Side-chain preferences of a minibinder against an LXG domain-containing protein

The surface that the binder covers is a largely helical face of an LXG domain-containing protein from Bacillales. It presents methionine, leucine and aromatic side chains, together with several acidic and polar ones. The binder is an 89-residue miniprotein of four helices, and each design below is made from the running best and compared with it. All structures and all changes in binding are computational predictions, and none has been checked by experiment.

Target sequence: MSLNVFLGEIDAQSESMVASYHDMIEAMEGLMRAVNEFAFDRELQGKTYDSAKQYFAVTYRPLAQGMICLCEELIRQNQAFPQKFRADVATTDVIENEVRNQIRQLDTQI

Starting binder sequence: QSMSKLSKKLLSIAKLTSFSSKEVKEAYGINAFDEVSDEEKKEIKKKLKEKIEKENGGIKISDETVDEVYDKLKKFGFSNKIIEDLANR

Computed backbone of the complex, before any changes:
């Protein structure tokens, strides 16, 4: 496997994972909208419904927000990895070329 | 109408709980242990309480209710870092 093919595979995996995390964020935003619609629905009134509205708003909105925070952090990490890997590879190539040049210089002295 | 749709959304959360726990361990590493002092935990719960009250029209919830929400988030697999992050959001 060549380096360029391997870098392409890392990019494709990162993009696929980022797309999945974005889909999850959209699902959680949809859940929060459903919770808000239920909690603030004026057609469902009464003491029993008010207790259920409060339970869902207090309990499930933080769950959805936690998932969004997690997905955002996973997106950030997945976007940073290919760039860091390329930088490390580029630094290694520069060092190798410098060592090879010094070896060549030593060989010509003999 | 809205109760049936909310029940289906809650079932979707149950599926995501398993995903959430696995994703957290992979993203933050297995060695990222999640212990905080009792004082740090109280501060996180205070922030969480303030956020919930603000988002729900300034209602007042008891510390016992905050403890229940905190425990549910921990059971889902959220670290104290994620809980603090959502509370600061």
């Amino acid at each position: 496997m060549s380096l360029n093919v391997f870098l392409g595979e890392i990019d494709a995996q990162s993009e696929s994972m980022v797309a999945s995390y974005h889909d999850m964020i959209e699902a959680m935003e949809g859940l929060m909208r459903a919770v808000n619609e239920f909690a603030f629905d004026r057609e469902l009134q009464g003491k029993t419904y008010d207790s259920a509205k409060q339970y869902f708003a207090v309990t499930y909105r933080p769950l959805a927000q936690g998932m969004i925070c997690l997905c955002e952090e996973l997106i950030r990490q997945n976007q940073a990895f290919p760039q860091k890997f390329r930088a490390d590879v580029a630094t290694t190539d520069v060092i190798e070329n410098e060592v090879r040049n010094q070896i060549r210089q030593l060989d010509t002295q003999i | 109408q809205s109760m049936s749709k909310l029940s289906k959304k809650l079932l979707s959360i149950a599926k995501l709980t398993s995903f959430s726990s696995k994703e957290v361990k992979e993203a933050y590493g297995i060695n990222a242990f999640d212990e905080v002092s009792d004082e740090e935990k109280k501060e996180i719960k205070k922030k969480l309480k303030e956020k919930i009250e603000k988002e729900n029209g300034g209602i007042k919830i008891s510390d016992e209710t905050v403890d229940e929400v905190y425990d549910k988030l921990k059971k889902f697999g959220f670290s104290n870092k994620i809980i603090e992050d959502l509370a600061n959001r």

The first design mutates Leu6 to Phe in binder helix 1, where the leucine rests against target Phe38. Carrying this mutation, the binder is predicted to be about unchanged in binding, and the starting design remains the running best. The phenylalanine finds no steady partner, while binder Lys72 gains a hydrogen bond to target Tyr55. The leucine's contact may be dispensable, or its loss may be offset elsewhere.

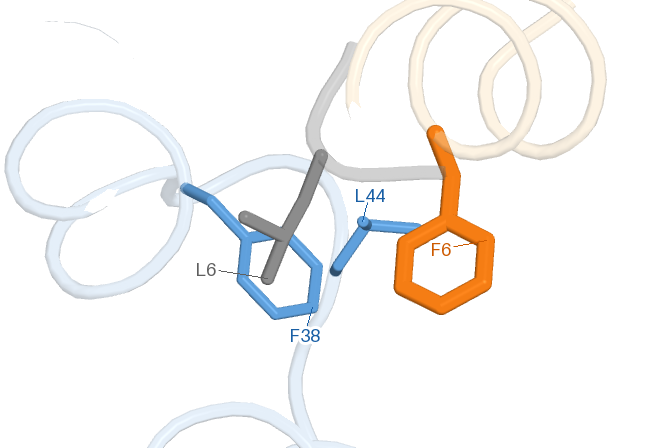
Binder Leu6 to Phe near target Phe38 and Leu44, with the old binder laid onto the new pose, the old side chain gray, the new one orange and target residues blue. The close-ups each come from a single predicted structure, whose polar contacts are dashed; the description keeps to bonds found in a majority of the models.

A turn further along helix 1, Lys9 to Leu replaces a residue that touches target Ala34. The model returns greatly improved binding, and this design becomes the running best. Leu9 keeps that contact and adds target Val35, Phe38 and Phe56, while binder Lys5 gains a salt bridge to target Asp41. Leucine probably suits this nonpolar patch because it can be buried without the cost of stripping water from a charge.

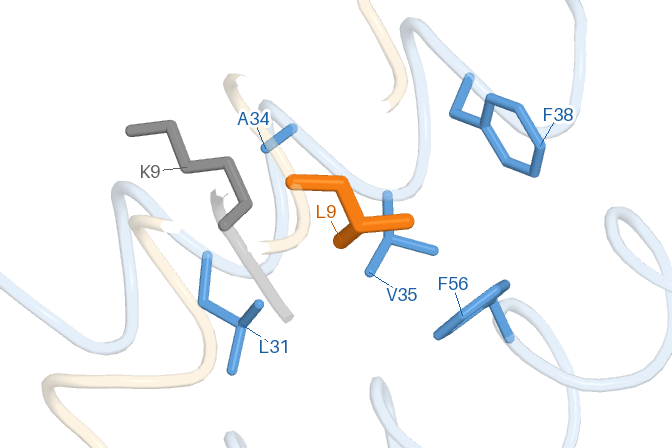
Binder Lys9 to Leu among target Leu31, Ala34, Val35, Phe38 and Phe56, with the old binder laid onto the new pose.

In binder helix 3, Leu73 lies against target Pro62 and Leu63, and the change is Leu73 to Met. The predicted hold on the target is neither tighter nor looser, so the mutation is not kept. Methionine meets the same target residues, as might be expected of a nonpolar side chain of similar size.

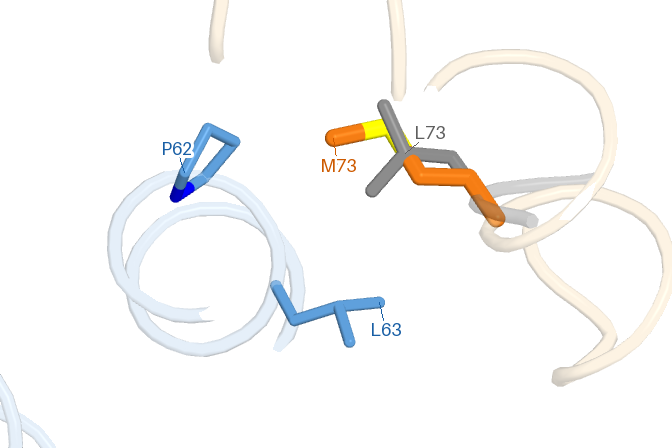
Binder Leu73 to Met beside target Pro62 and Leu63.

Asp85 to Glu lengthens an acidic side chain of binder helix 4 that only grazes target Cys69. For this variant, computed affinity stays level, and the running best stands. The glutamate settles against Cys69 but also approaches the like charge of target Glu72, so better packing and repulsion may cancel.

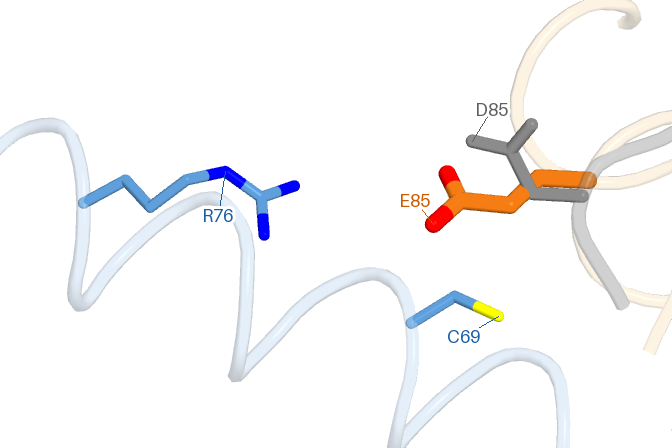
Binder Asp85 to Glu with target Cys69 and Arg76.

Ala27 to Gly removes a methyl group from binder helix 1 that brushes target Leu70 and Leu74. Taken on its own, the mutation appears binding-neutral in the prediction and is set aside. Glycine makes only faint contact with target Leu70 and Gln77, and there was probably little packing to lose.

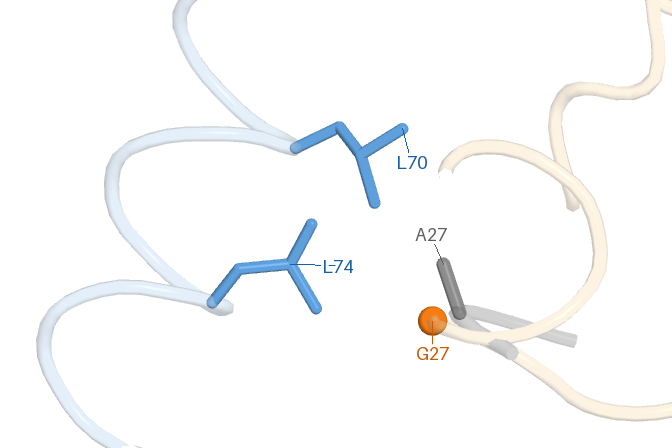
Binder Ala27 to Gly near target Leu70 and Leu74.

The next design combines Leu9 to Lys with Phe19 to Leu in binder helix 1. Leu9 sits among target Ala34, Val35, Phe38 and Phe56, and Phe19 lies against target Met24, Met67 and Leu70. In sum, the pair is a large predicted setback and is discarded. The binder can no longer be placed reliably, so no new contacts can be described. Undoing the favorable leucine at position 9 probably explains much of the loss, and the share due to position 19 is unknown.

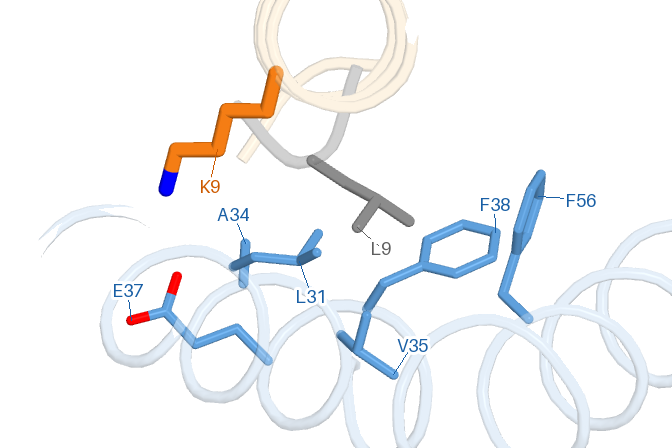
Binder Leu9 to Lys with target Leu31, Ala34, Val35, Glu37, Phe38 and Phe56.

Glu23 to Leu, further along binder helix 1, replaces a residue that scarcely reaches target Tyr21 and Leu74. With this mutation the binder is improved in predicted binding, and it becomes the running best. Leu23 nestles against target Tyr21, Met24 and Met67. Nearby, binder Phe19 adds contacts with target Ala27 and Met28, and binder Glu26 forms a hydrogen bond to target Tyr21. As at position 9, the likely explanation is that a nonpolar side chain fits a hydrophobic surface better than a charged one.

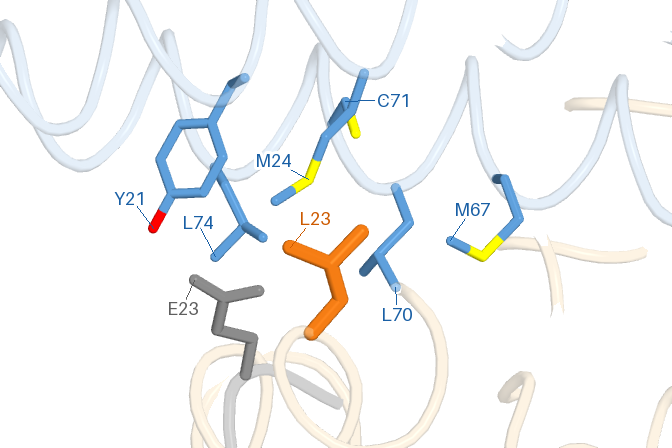
Binder Glu23 to Leu with target Tyr21, Met24, Met67, Leu70, Cys71 and Leu74.

Val69 to Tyr, in binder helix 3, comes together with Phe78 to Leu in the following loop. The valine touches target Pro62, and the phenylalanine covers target Leu63, Gly66, Met67 and Leu70. The model reports impaired binding, and neither mutation is kept. Tyr69 meets target Thr59 instead of Pro62, while Leu78 retains only target Gly66 and Leu70. Binder Leu73 and Leu86 also lose touch with target Pro62. Added bulk at 69, reduced coverage at 78 or both could be responsible.

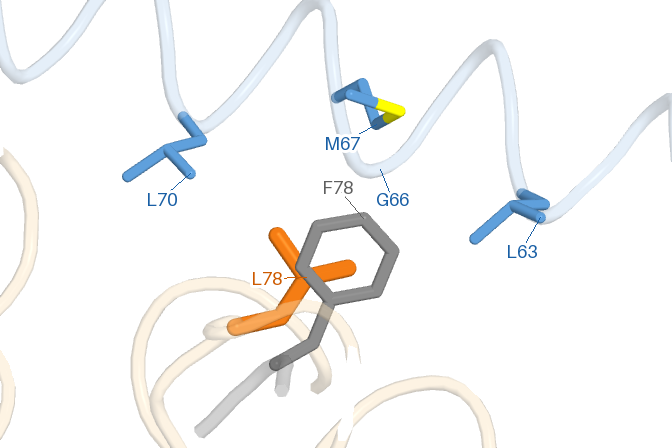
Binder Phe78 to Leu with target Leu63, Gly66, Met67 and Leu70.

Another design joins Ile13 to Ala in binder helix 1 with Asp85 to Lys in helix 4. The isoleucine contacts target Phe56 and Tyr60, and the aspartate now rests on target Cys69. The modelled effect on the binder's hold is neither a tightening nor a loosening, and the running best is retained. Ala13 reaches only Tyr60, while Lys85 keeps Cys69 and forms a salt bridge with target Glu73. The bridge may compensate for lost packing, or both mutations may matter little.

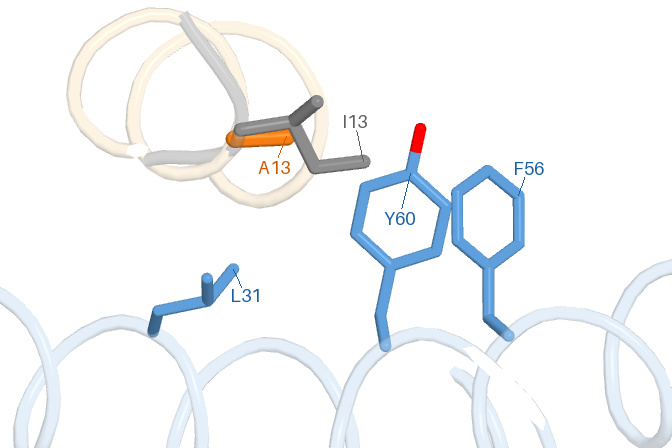
Binder Ile13 to Ala with target Leu31, Phe56 and Tyr60.

Leu16 to Pro in binder helix 1 is paired with Phe76 to Tyr in helix 3. Leu16 is surrounded by target Met28, Leu31, Tyr60, Leu63 and Met67, and Phe76 also touches Leu63 and Met67. For this variant, predicted affinity falls steeply, and it is dropped. Pro16 has no lasting contact with the target, and Tyr76 keeps only Leu63. Proline both removes the leucine's packing and tends to disrupt helices, making it a plausible cause, although the pair does not separate the two effects.

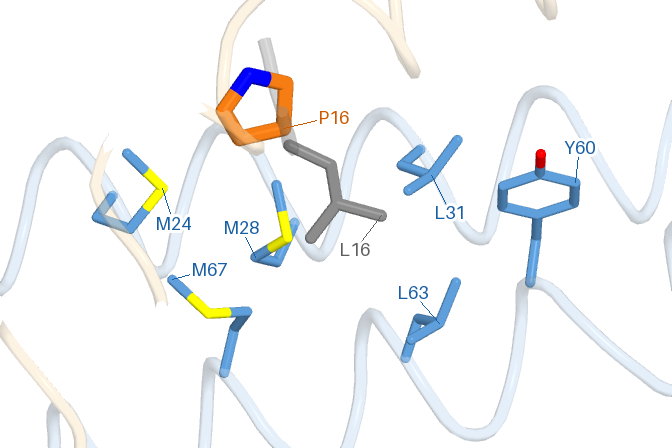
Binder Leu16 to Pro with target Met24, Met28, Leu31, Tyr60, Leu63 and Met67.

Leu73 to Met then returns alongside Leu86 to Val in binder helix 4. Leu73 touches target Pro62 and Leu63, and Leu86 lies over target Pro62, Gln65 and Gly66. Taken together, the mutations appear to favor binding in the model, and both enter the running best. Met73 keeps its predecessor's partners, while Val86 sits against target Gln65 and Cys69. Binder Glu26 gains target Leu74, and binder Leu23 loses target Met67. Since Met73 alone was neutral in an earlier background, the gain may come from the valine or from the combination, but the contacts offer no clear reason.

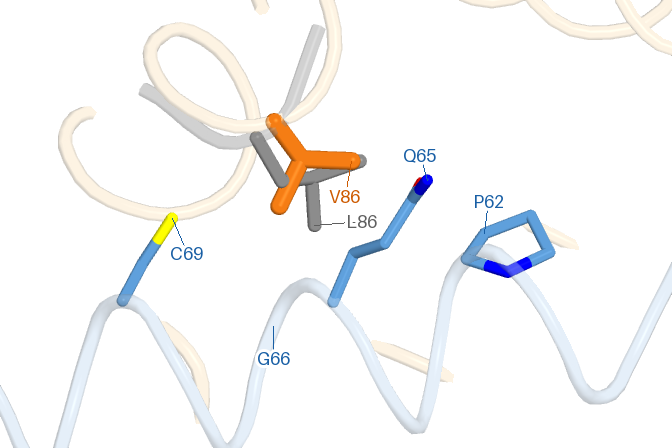
Binder Leu86 to Val with target Pro62, Gln65, Gly66 and Cys69.

Ile30 to Asp alters the far end of binder helix 1, where the isoleucine leans on target Glu73 and Leu74. The prediction amounts to a setback, and the isoleucine stays. Aspartate makes no stable contact, and binder Phe19 parts from target Ala27, Met28 and Met67, although some contacts form elsewhere. A short acidic side chain is probably a poor neighbor for a leucine and a glutamate.

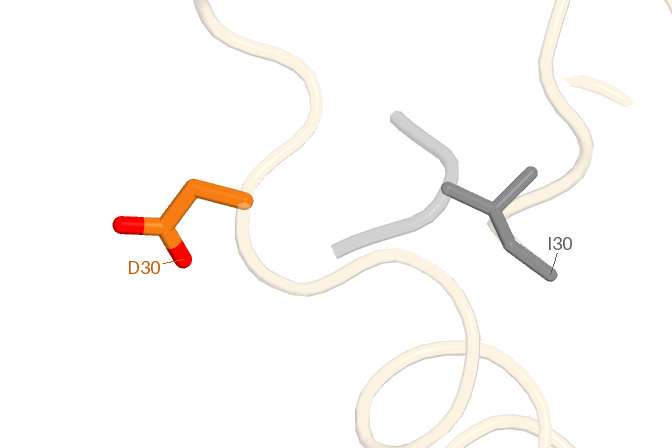
Binder Ile30 to Asp, with the old binder laid onto the new pose and no target residue close enough to be drawn.

Lys5 to Asn in binder helix 1 is combined with Val69 to Phe in helix 3. The lysine lies along target Glu37 and forms a salt bridge with target Asp41, while the valine touches target Pro62. Carrying both mutations, the binder is strongly impaired in predicted binding, and the running best stands. Asn5 keeps Glu37 but trades the salt bridge for a hydrogen bond. Phe69 spreads over target Thr59, Pro62 and Leu63, and binder Met73 loses the latter two. Both designs with an aromatic residue at 69 thus disturb position 73, which suggests crowding, but each carries another mutation that could contribute.

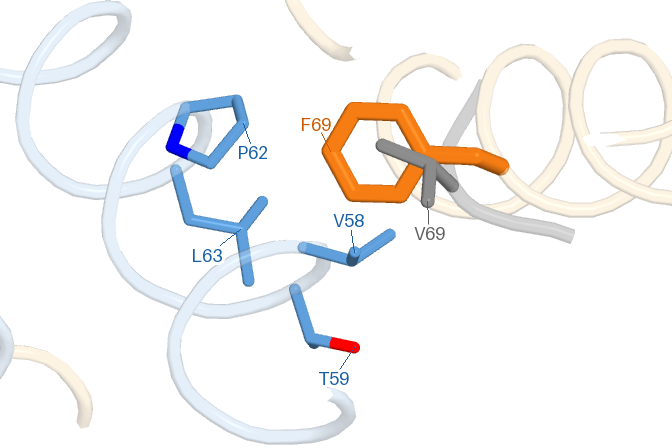
Binder Val69 to Phe with target Val58, Thr59, Pro62 and Leu63.

In binder helix 2, Ile52 to Leu changes the branching of a side chain that rests on target Val58 and Pro62. The model indicates impaired binding, and the mutation is not adopted. Leu52 merely skims target Pro62, Gln65 and Gly66, the binder shifts, and its Leu16 loses target Tyr60, Leu63 and Met67. Because the two isomers are alike in size and hydrophobicity, shape seems to matter here.

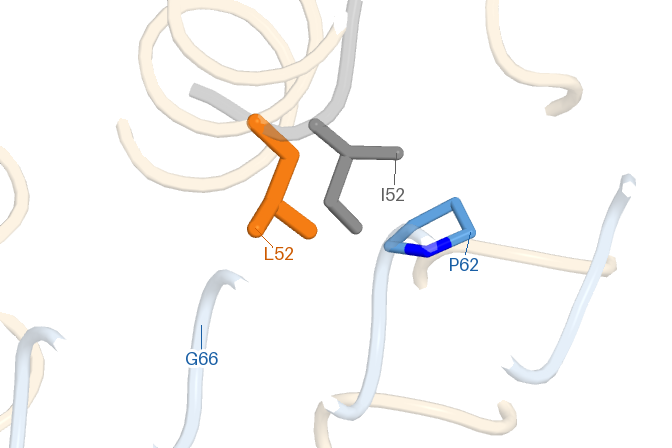
Binder Ile52 to Leu near target Pro62 and Gly66, with the old binder laid onto the new pose.

The change Leu16 to Asp revisits the binder residue enclosed by target Met28, Leu31, Tyr60, Leu63 and Met67. The computed hold on the target is far looser, and the leucine is retained. Asp16 only brushes target Met24, and the binder moves so that its Ser2 and Lys5 lose contacts with target Asp41. Burying a carboxylate in this nonpolar site would be costly. Aspartate and proline both forfeit the leucine's packing, which is the likely common factor.

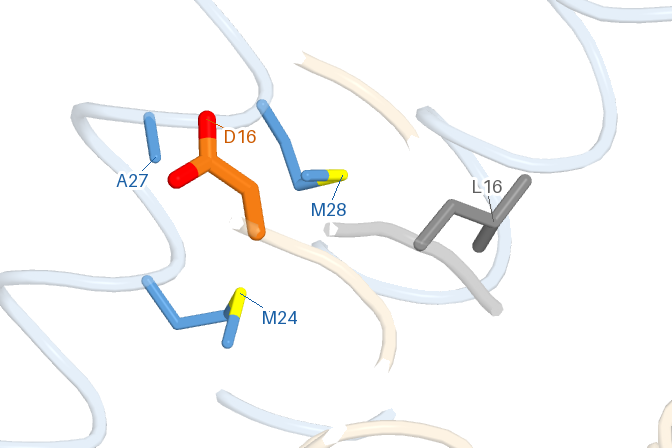
Binder Leu16 to Asp near target Met24, Ala27 and Met28, with the old binder laid onto the new pose.

Phe78 to Ser puts a small polar residue in the binder loop, in place of the ring that covers target Leu63, Gly66, Met67 and Leu70. For this variant, predicted affinity falls sharply, and the mutation is rejected. No dependable placement of the binder emerges. Target Gly66 has no side chain and probably leaves a hollow that a large ring can fill, a reading that also fits the reduced coverage with leucine.

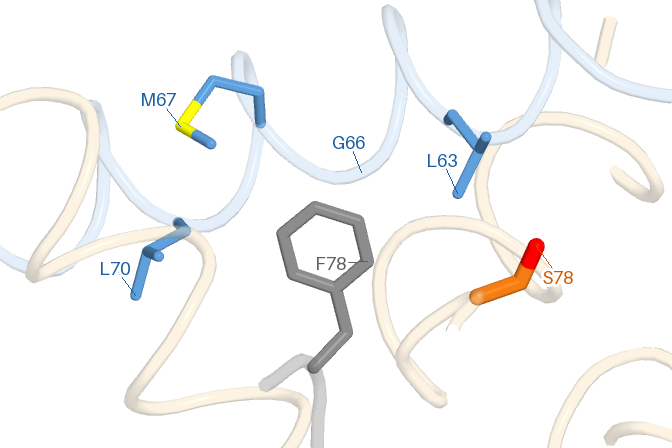
Binder Phe78 to Ser with target Leu63, Gly66, Met67 and Leu70, the variant laid onto the earlier design's pose.

The best design overall carries Lys9 to Leu, Glu23 to Leu, Leu73 to Met and Leu86 to Val. It is predicted to bind far better than the starting design, and its interface is modelled with confidence.

Final binder sequence: QSMSKLSKLLLSIAKLTSFSSKLVKEAYGINAFDEVSDEEKKEIKKKLKEKIEKENGGIKISDETVDEVYDKMKKFGFSNKIIEDVANR

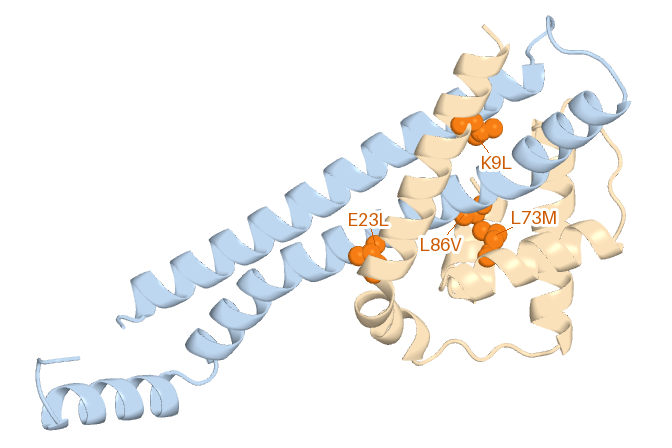
The whole final complex, with the target pale blue, the binder pale orange and the side chains that differ from the start as orange spheres.

The predictions favor a binder that lays a nonpolar stripe of helix 1 along this target. Binder Leu9 occupies the patch around target Phe38 and Phe56, Leu16 the site around target Met28, Tyr60 and Leu63, and Leu23 the surface at target Tyr21 and Met24, while Ile30 extends the stripe to target Leu74. Elsewhere on the binder, they favor a large aromatic residue at 78, over target Gly66, and isoleucine at 52, against target Val58 and Pro62. The support for binder Met73 with Val86, a compact residue at 69 and a lysine at 5 facing target Asp41 is less direct, since it comes from paired mutations.

Binder positions 6, 27 and 85 appear tolerant of the substitutions tried, as may position 13. The predictions disfavor charged residues at the nonpolar binder positions 9, 16, 23 and 30, a small polar residue at 78 and altered branching at 52. With less certainty, they also argue against proline within helix 1 and aromatic bulk at 69.